Side-chain requirements of a nanobody directed at a thioredoxin-like fold

The nanobody covered a largely hydrophobic helical face, together with charged residues on the adjoining strand and loops, of a thioredoxin-like fold domain-containing protein from the TACK group. Nothing was measured in the laboratory: all structures were modelled, and each effect was judged from the predicted interface.

Target sequence: MKLSAQNREKKMKLKLFWRKECKMCTPAKTACARLEKEGIEVEYFDVDTVEGMAEAAFYEVSSTPTTIVVDRRGNEVASWRGEAPEVEAILRLQGRS

Starting nanobody: QVQLQESGGGLVEAGGSLRLSCLGSGLDLSDNAVGWFRQAPGKEREFVASILGIGGTTNYADSVKGRFTISRDNAKNTVYLQMSSLKPEDTAVYYCAGKLSARSLVWGQGTQVTVSS

Backbone model:
């Protein structure tokens, strides 16, 4: 596993799908905030907006919170559906991509 | 430059059928995920069906499974929604959307479907 914060080819980003009045979304937002501090880009999608609902459909998101790790092409490489993501697992993926 | 244009909406009796078309301009629909969404008066826009790019995997909202079929005609750069066994609850403006990039969606302007009882 190679770790390189500056390698464009290995850069991945996260999509966090959330909604208001979602008890489990707070831990997911906290995990994503930690990952942002580590230099990982996170996009936040409120699934109750039109843009968020459509994005969720294209990644087959059916529950909140859901975190999708995507490569530069937008392809899913990992997901945590209905649960907060595992910060350490995502950091390991960043080093390997 | 990139546009999606829906057509085929109209008034139809309950139990009837209708085919919607989504024509792509400046966006190759065979290479991009395309979805149908709908919005009834006073309600939020909701997912109906999608067809993904390569491989063509389809997905449907539970409320339309078995009644609606999404398909793609690459020669015409068009995605279709075949609607059958229509119910008054299917009355809505239907929108197609295409995934232009990892961040961008392109929406059509919508086509009205009205199902009379």

Numbering was sequential along each chain, and all swaps were in the binder. Initially, framework residues F37, R45, F47 and W107 covered target V50, M53, A54, A57 and F58, while CDR2 reached target E60 and CDR3 reached target K13, K15, E41 and E55. Each mutant was made from the best design so far, termed the parent sequence.

With V34N (CDR1), K99R and R103D (both CDR3) applied, predicted binding was greatly enhanced, and this mutant became the parent sequence. R103 had paired with target E41 but faced the like-charged K13; aspartate instead formed a salt bridge with K13, although near acidic E41 and E43. R99 gave up the lysine's bridge to target E55, escaped K15 and hydrogen-bonded to Y59, while residue 34 still only grazed F58. Relief of positive-charge repulsion may have helped, but no swap was isolated.

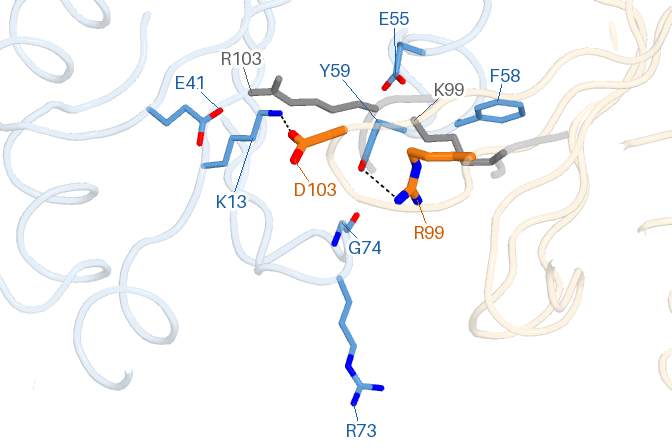
K99R and R103D near target K13, E41, E55 and Y59, with old side chains gray, new ones orange and target residues blue. Dashes in these pictures mark polar contacts in a single prediction; the text counts only contacts that most of the models share.

Together, A33Y, G98L and A102N pushed predicted binding sharply downward, leaving no reliable pose. A33 and G98 had lain beside target F58, and the A102 backbone had hydrogen-bonded to K15. Enlarging three small residues may have crowded the interface.

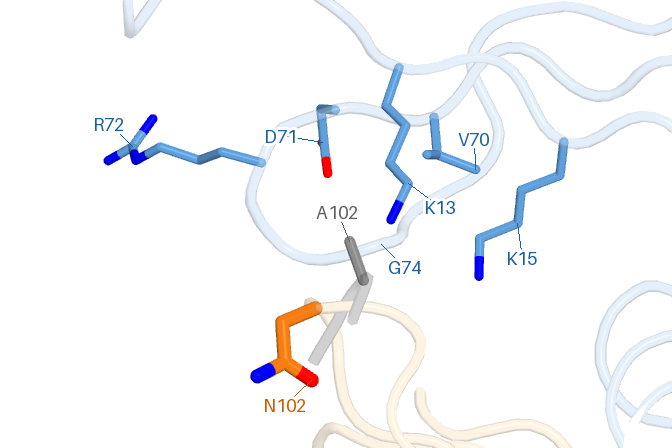
A102N, laid onto the earlier pose, near target K13, K15 and R72.

Modelled binding by the R99N, S101D, A102G mutant trailed far behind that of the parent sequence. N99 kept the hydrogen bond to target Y59 but left F58, and residues 101 and 102 made backbone bonds to R72. The binder shifted, losing framework contacts with target V50 and M53, for which the new polar contacts apparently did not compensate.

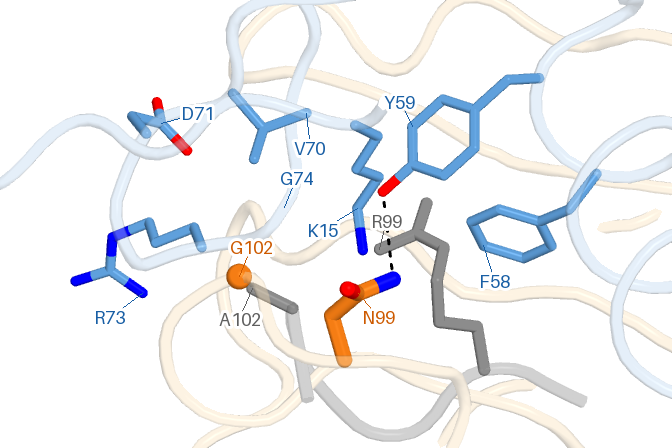
A102G and R99N near target K15, F58, Y59 and G74.

With A102T, D103E and L105K in CDR3, expected binding was greatly reduced, and no dependable complex emerged. L105 had rested against target E55 and F58. Lysine might suit the glutamate, but would make a poorer partner for the aromatic ring.

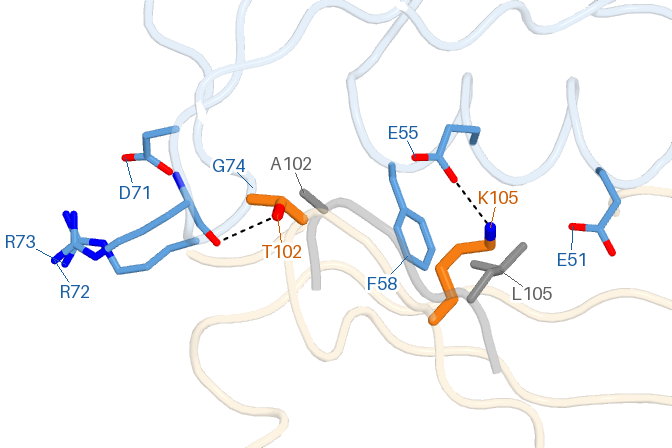
A102T and L105K near target E55, F58 and R72.

Introducing A33E, N34L and S101N moved predicted binding upward, giving a new parent sequence. E33 lay against target F58 as alanine had, and residue 34 remained marginal. N101 brushed target R72 to G74, where serine had brushed only R73, while R99 gained a bond to the R73 backbone and A102 met R72. Closer engagement of this loop possibly contributed.

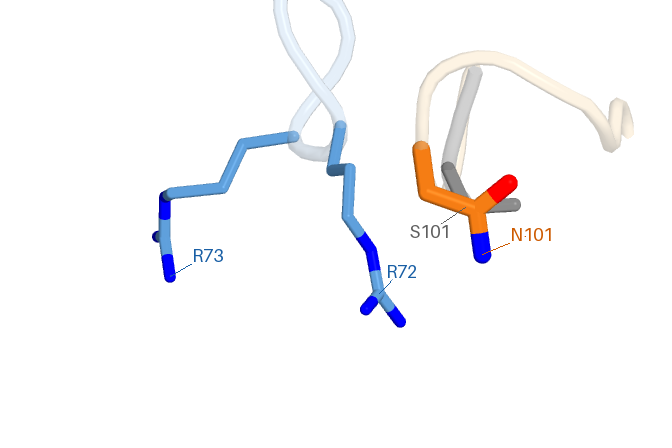
S101N near target R72 and R73.

Computed binding by the E33Q, L34M, N59Y mutant fell far short of the parent's. Q33 added a hydrogen bond to the target F58 backbone, M34 stayed peripheral, and binder Y59 retained the asparagine's bond to target E60. However, L52 lost target E60, and R99 lost the R73 backbone and approached K15, so the cost may have been indirect.

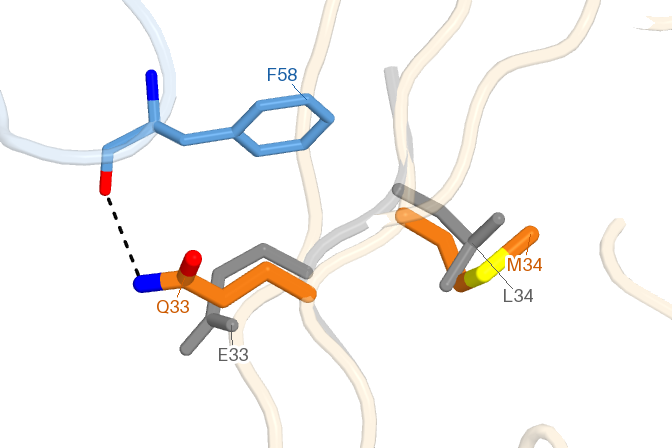
E33Q and L34M near target F58.

With E33I and N59R applied, predicted binding was much weaker. I33 still touched target F58, and R59 replaced a hydrogen bond to E60 with a salt bridge. That seemingly favorable pairing coincided with R99 losing its bonds to the backbone of target R73 and G74.

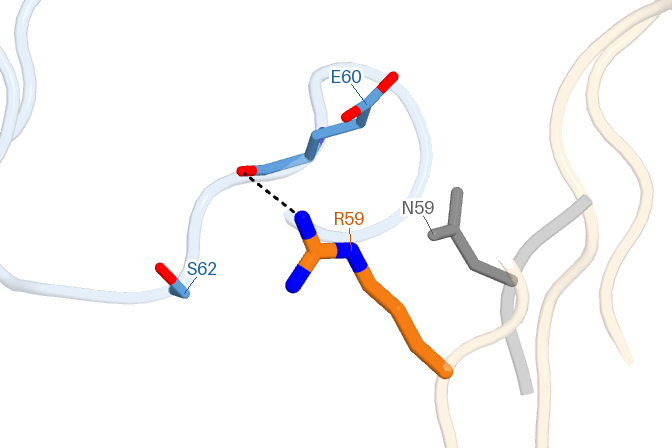
N59R near target E60 and S62.

Combining E33I with G98Y drove modelled binding steeply downward, with no credible pose. Both positions had bordered target F58. Since I33 had been accommodated in the previous complex, tyrosine in place of the small glycine was the likelier obstacle.

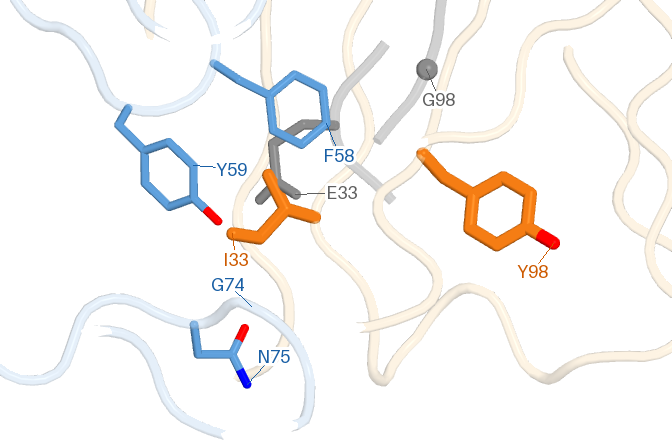
E33I and G98Y near target F58 and Y59.

Predicted binding by the G35I, L52F, G98V mutant lagged far behind the parent's, and its placement was uncertain. Both glycines had skirted target F58, while L52 in CDR2 had spanned F58 and E60. The added bulk plausibly filled space that the target's ring required.

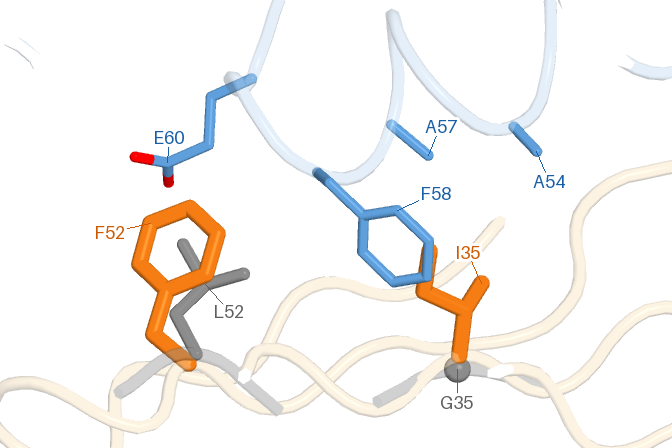
L52F and G35I, laid onto the earlier pose, near target A57, F58 and E60.

With S50G, N101I and L105Y applied, computed binding dropped greatly. Y105 reached beyond the leucine's contacts to target E51 and A54 and hydrogen-bonded to E55, whereas G50 only grazed F58 and I101 left the R72 loop. The pose shifted, bringing E33 near the like-charged target E55 and breaking the R45 contact with V50 and the N59 bond to E60. Local gains seemed to cost anchors elsewhere.

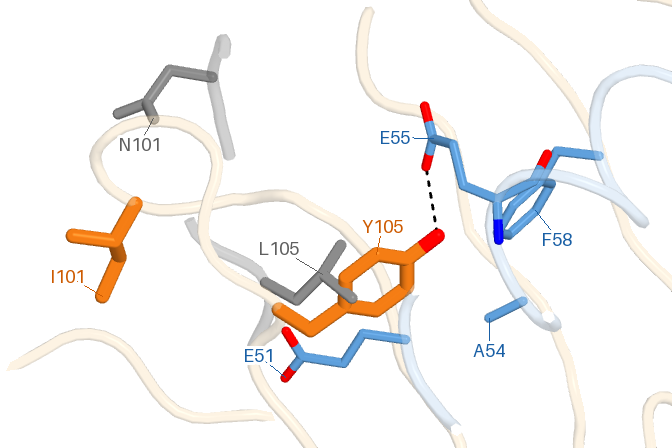
L105Y and N101I near target E51, A54, E55 and F58, with the old binder laid onto the new pose.

The pair L34N and N101D shifted predicted binding upward, and both were carried forward. N34 remained at the edge of target F58, and D101 made no persistent contact. R99 left target F58, Y59 and R73 for a salt bridge with E55, despite nearby K15, and L105 gained A54. Aspartate may have suited the basic R72 and R73 at a distance, but direct contacts did not explain the gain.

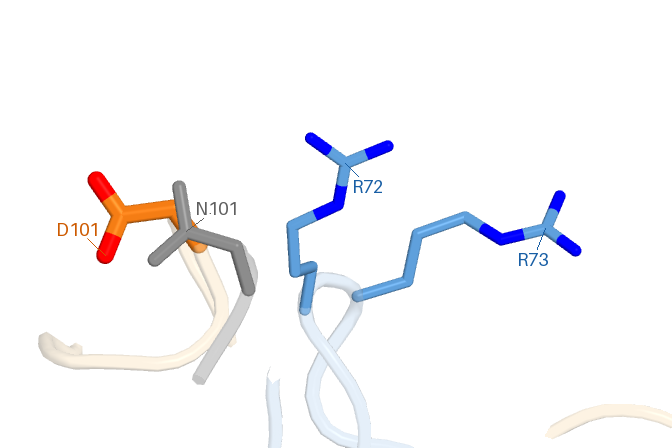
N101D near target R72 and R73.

Expected binding by the D28T, E33A, R99V mutant was far below that of the new parent sequence, without a trustworthy pose. D28 had made no lasting contact, and E33 had touched target F58. Valine could not preserve the R99 bridge to target E55, one possible cause among the swaps.

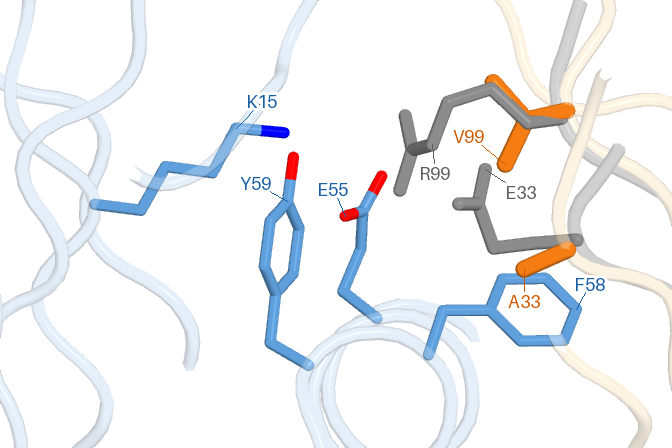
R99V and E33A, laid onto the earlier pose, near target K15, E55 and F58.

With S50Y, T57S and L105V applied, predicted binding was severely reduced, and the complex was unresolved. T57 had only skimmed target E60, but S50 and L105 both met F58. Tyrosine may have crowded that ring while the shorter valine withdrew from it.

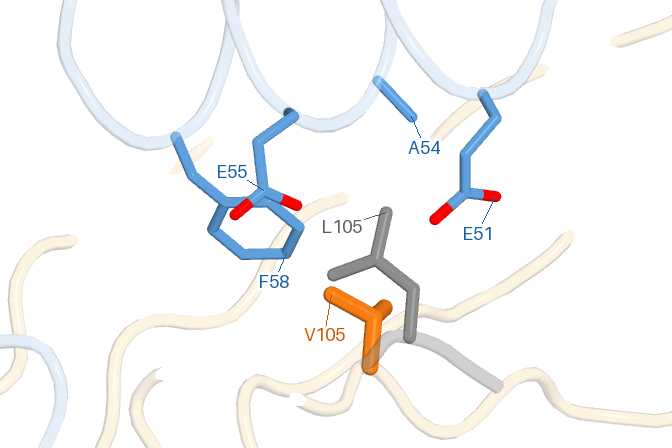
L105V near target A54, E55 and F58.

The swaps L52I and L105I left modelled binding essentially unmoved, and the parent sequence was retained. I52 still met target F58 and E60, and I105 still covered A54, E55 and F58. Preserving size and hydrophobicity apparently sufficed at both sites.

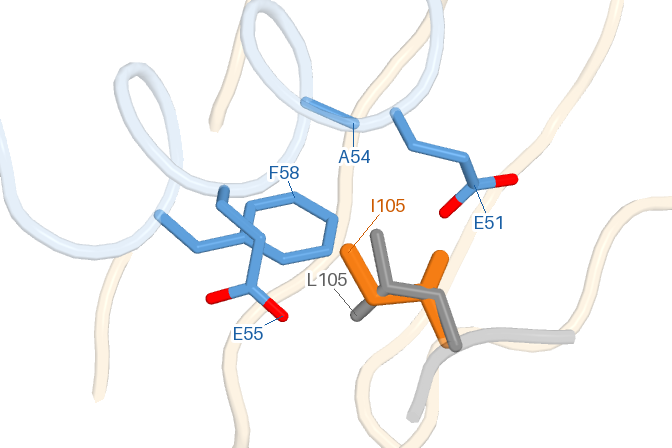
L105I near target A54, E55 and F58.

Predicted binding by the S50Y, A97G, L105S mutant trailed the parent's widely, and no pose was convincing. All three positions had adjoined target F58, A97 only lightly. Serine removed the leucine's hydrophobic cover, although the recurring Y50 could equally have been responsible.

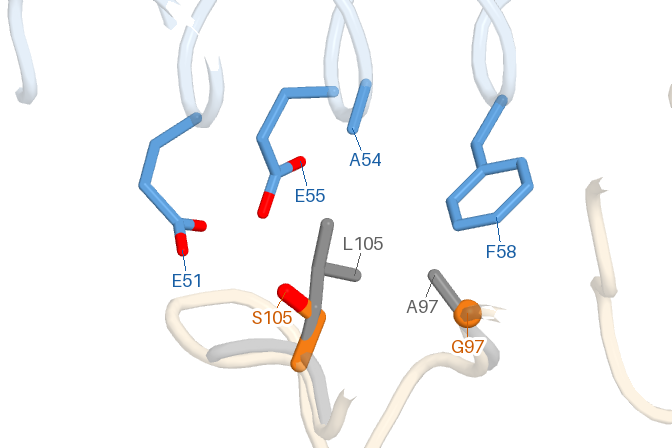
L105S and A97G, laid onto the earlier pose, near target A54, E55 and F58.

With L52E, G98A and D103G applied, computed binding was greatly diminished, leaving the orientation in doubt. Glutamate put a charge where leucine had met target F58 and acidic E60, alanine added bulk beside F58, and glycine removed the partner of K13. Any of these could have mattered.

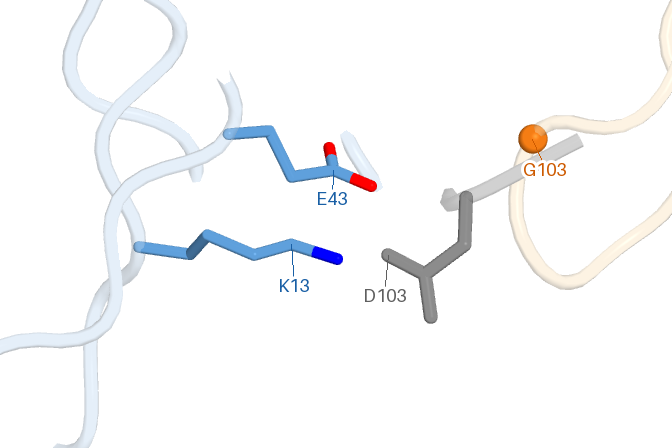
D103G near target K13 and E43.

Together, L52Y, N59V and D103E sent predicted binding far downward, with no settled pose. Valine could not keep the side-chain hydrogen bond to target E60, and tyrosine enlarged a contact with F58. E103 retained the charge suited to target K13, but its longer reach may have approached E41 and E43.

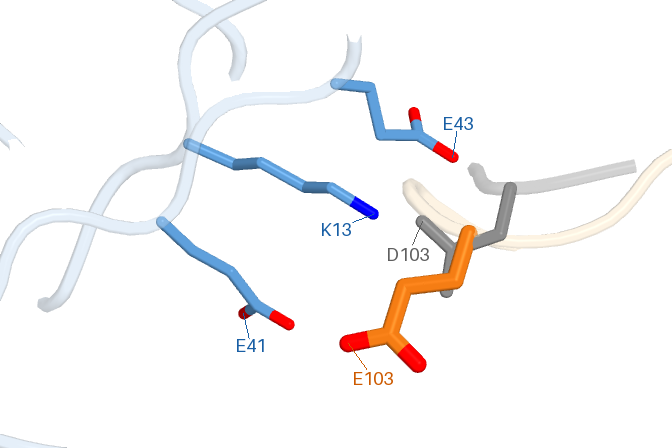
D103E near target K13, E41 and E43.

Modelled binding by the N34Y, G35R, D103S mutant fell well below the parent's and gave no reliable complex. Two large side chains replaced residues at the margin of target F58, and serine abandoned the salt bridge to K13, so both crowding and lost charge were plausible causes.

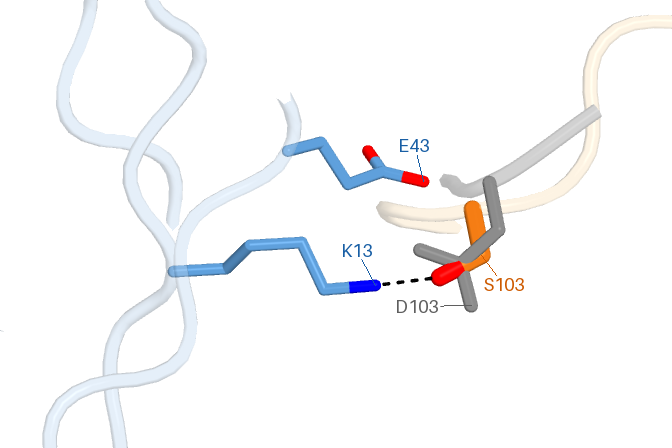
D103S near target K13 and E43.

The best design overall was the L34N, N101D mutant, which differed from the start by A33E, V34N, K99R, S101D and R103D. Its interface was modelled with confidence, and its predicted binding far surpassed that of the starting nanobody.

Final nanobody: QVQLQESGGGLVEAGGSLRLSCLGSGLDLSDNENGWFRQAPGKEREFVASILGIGGTTNYADSVKGRFTISRDNAKNTVYLQMSSLKPEDTAVYYCAGRLDADSLVWGQGTQVTVSS

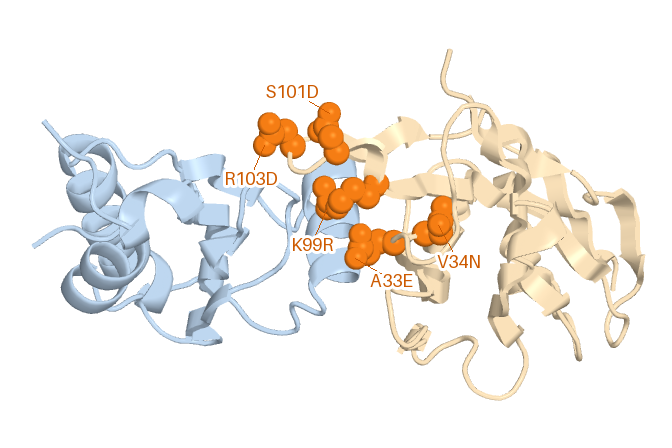
The final complex, with the target pale blue, the binder pale orange and side chains differing from the start as orange spheres.

The predictions favored a hydrophobic cover for the target helix, supplied by binder F37, F47, W107 and the stem of R45, with leucine or isoleucine at 52 and 105 against target F58. Around this core they favored arginine at 99 near target E55, aspartate at 103 opposite K13, asparagine at 59 for E60, and the A102 backbone bond to K15. E33 and D101 accompanied gains, although their roles were less clear. Because swaps always came in groups, these preferences remained inferences. The changes to avoid appeared to be added bulk at 35, 50, 52 and 98 around target F58, loss of the charges at 99 and 103, and new polar contacts that drew the framework away from the helix.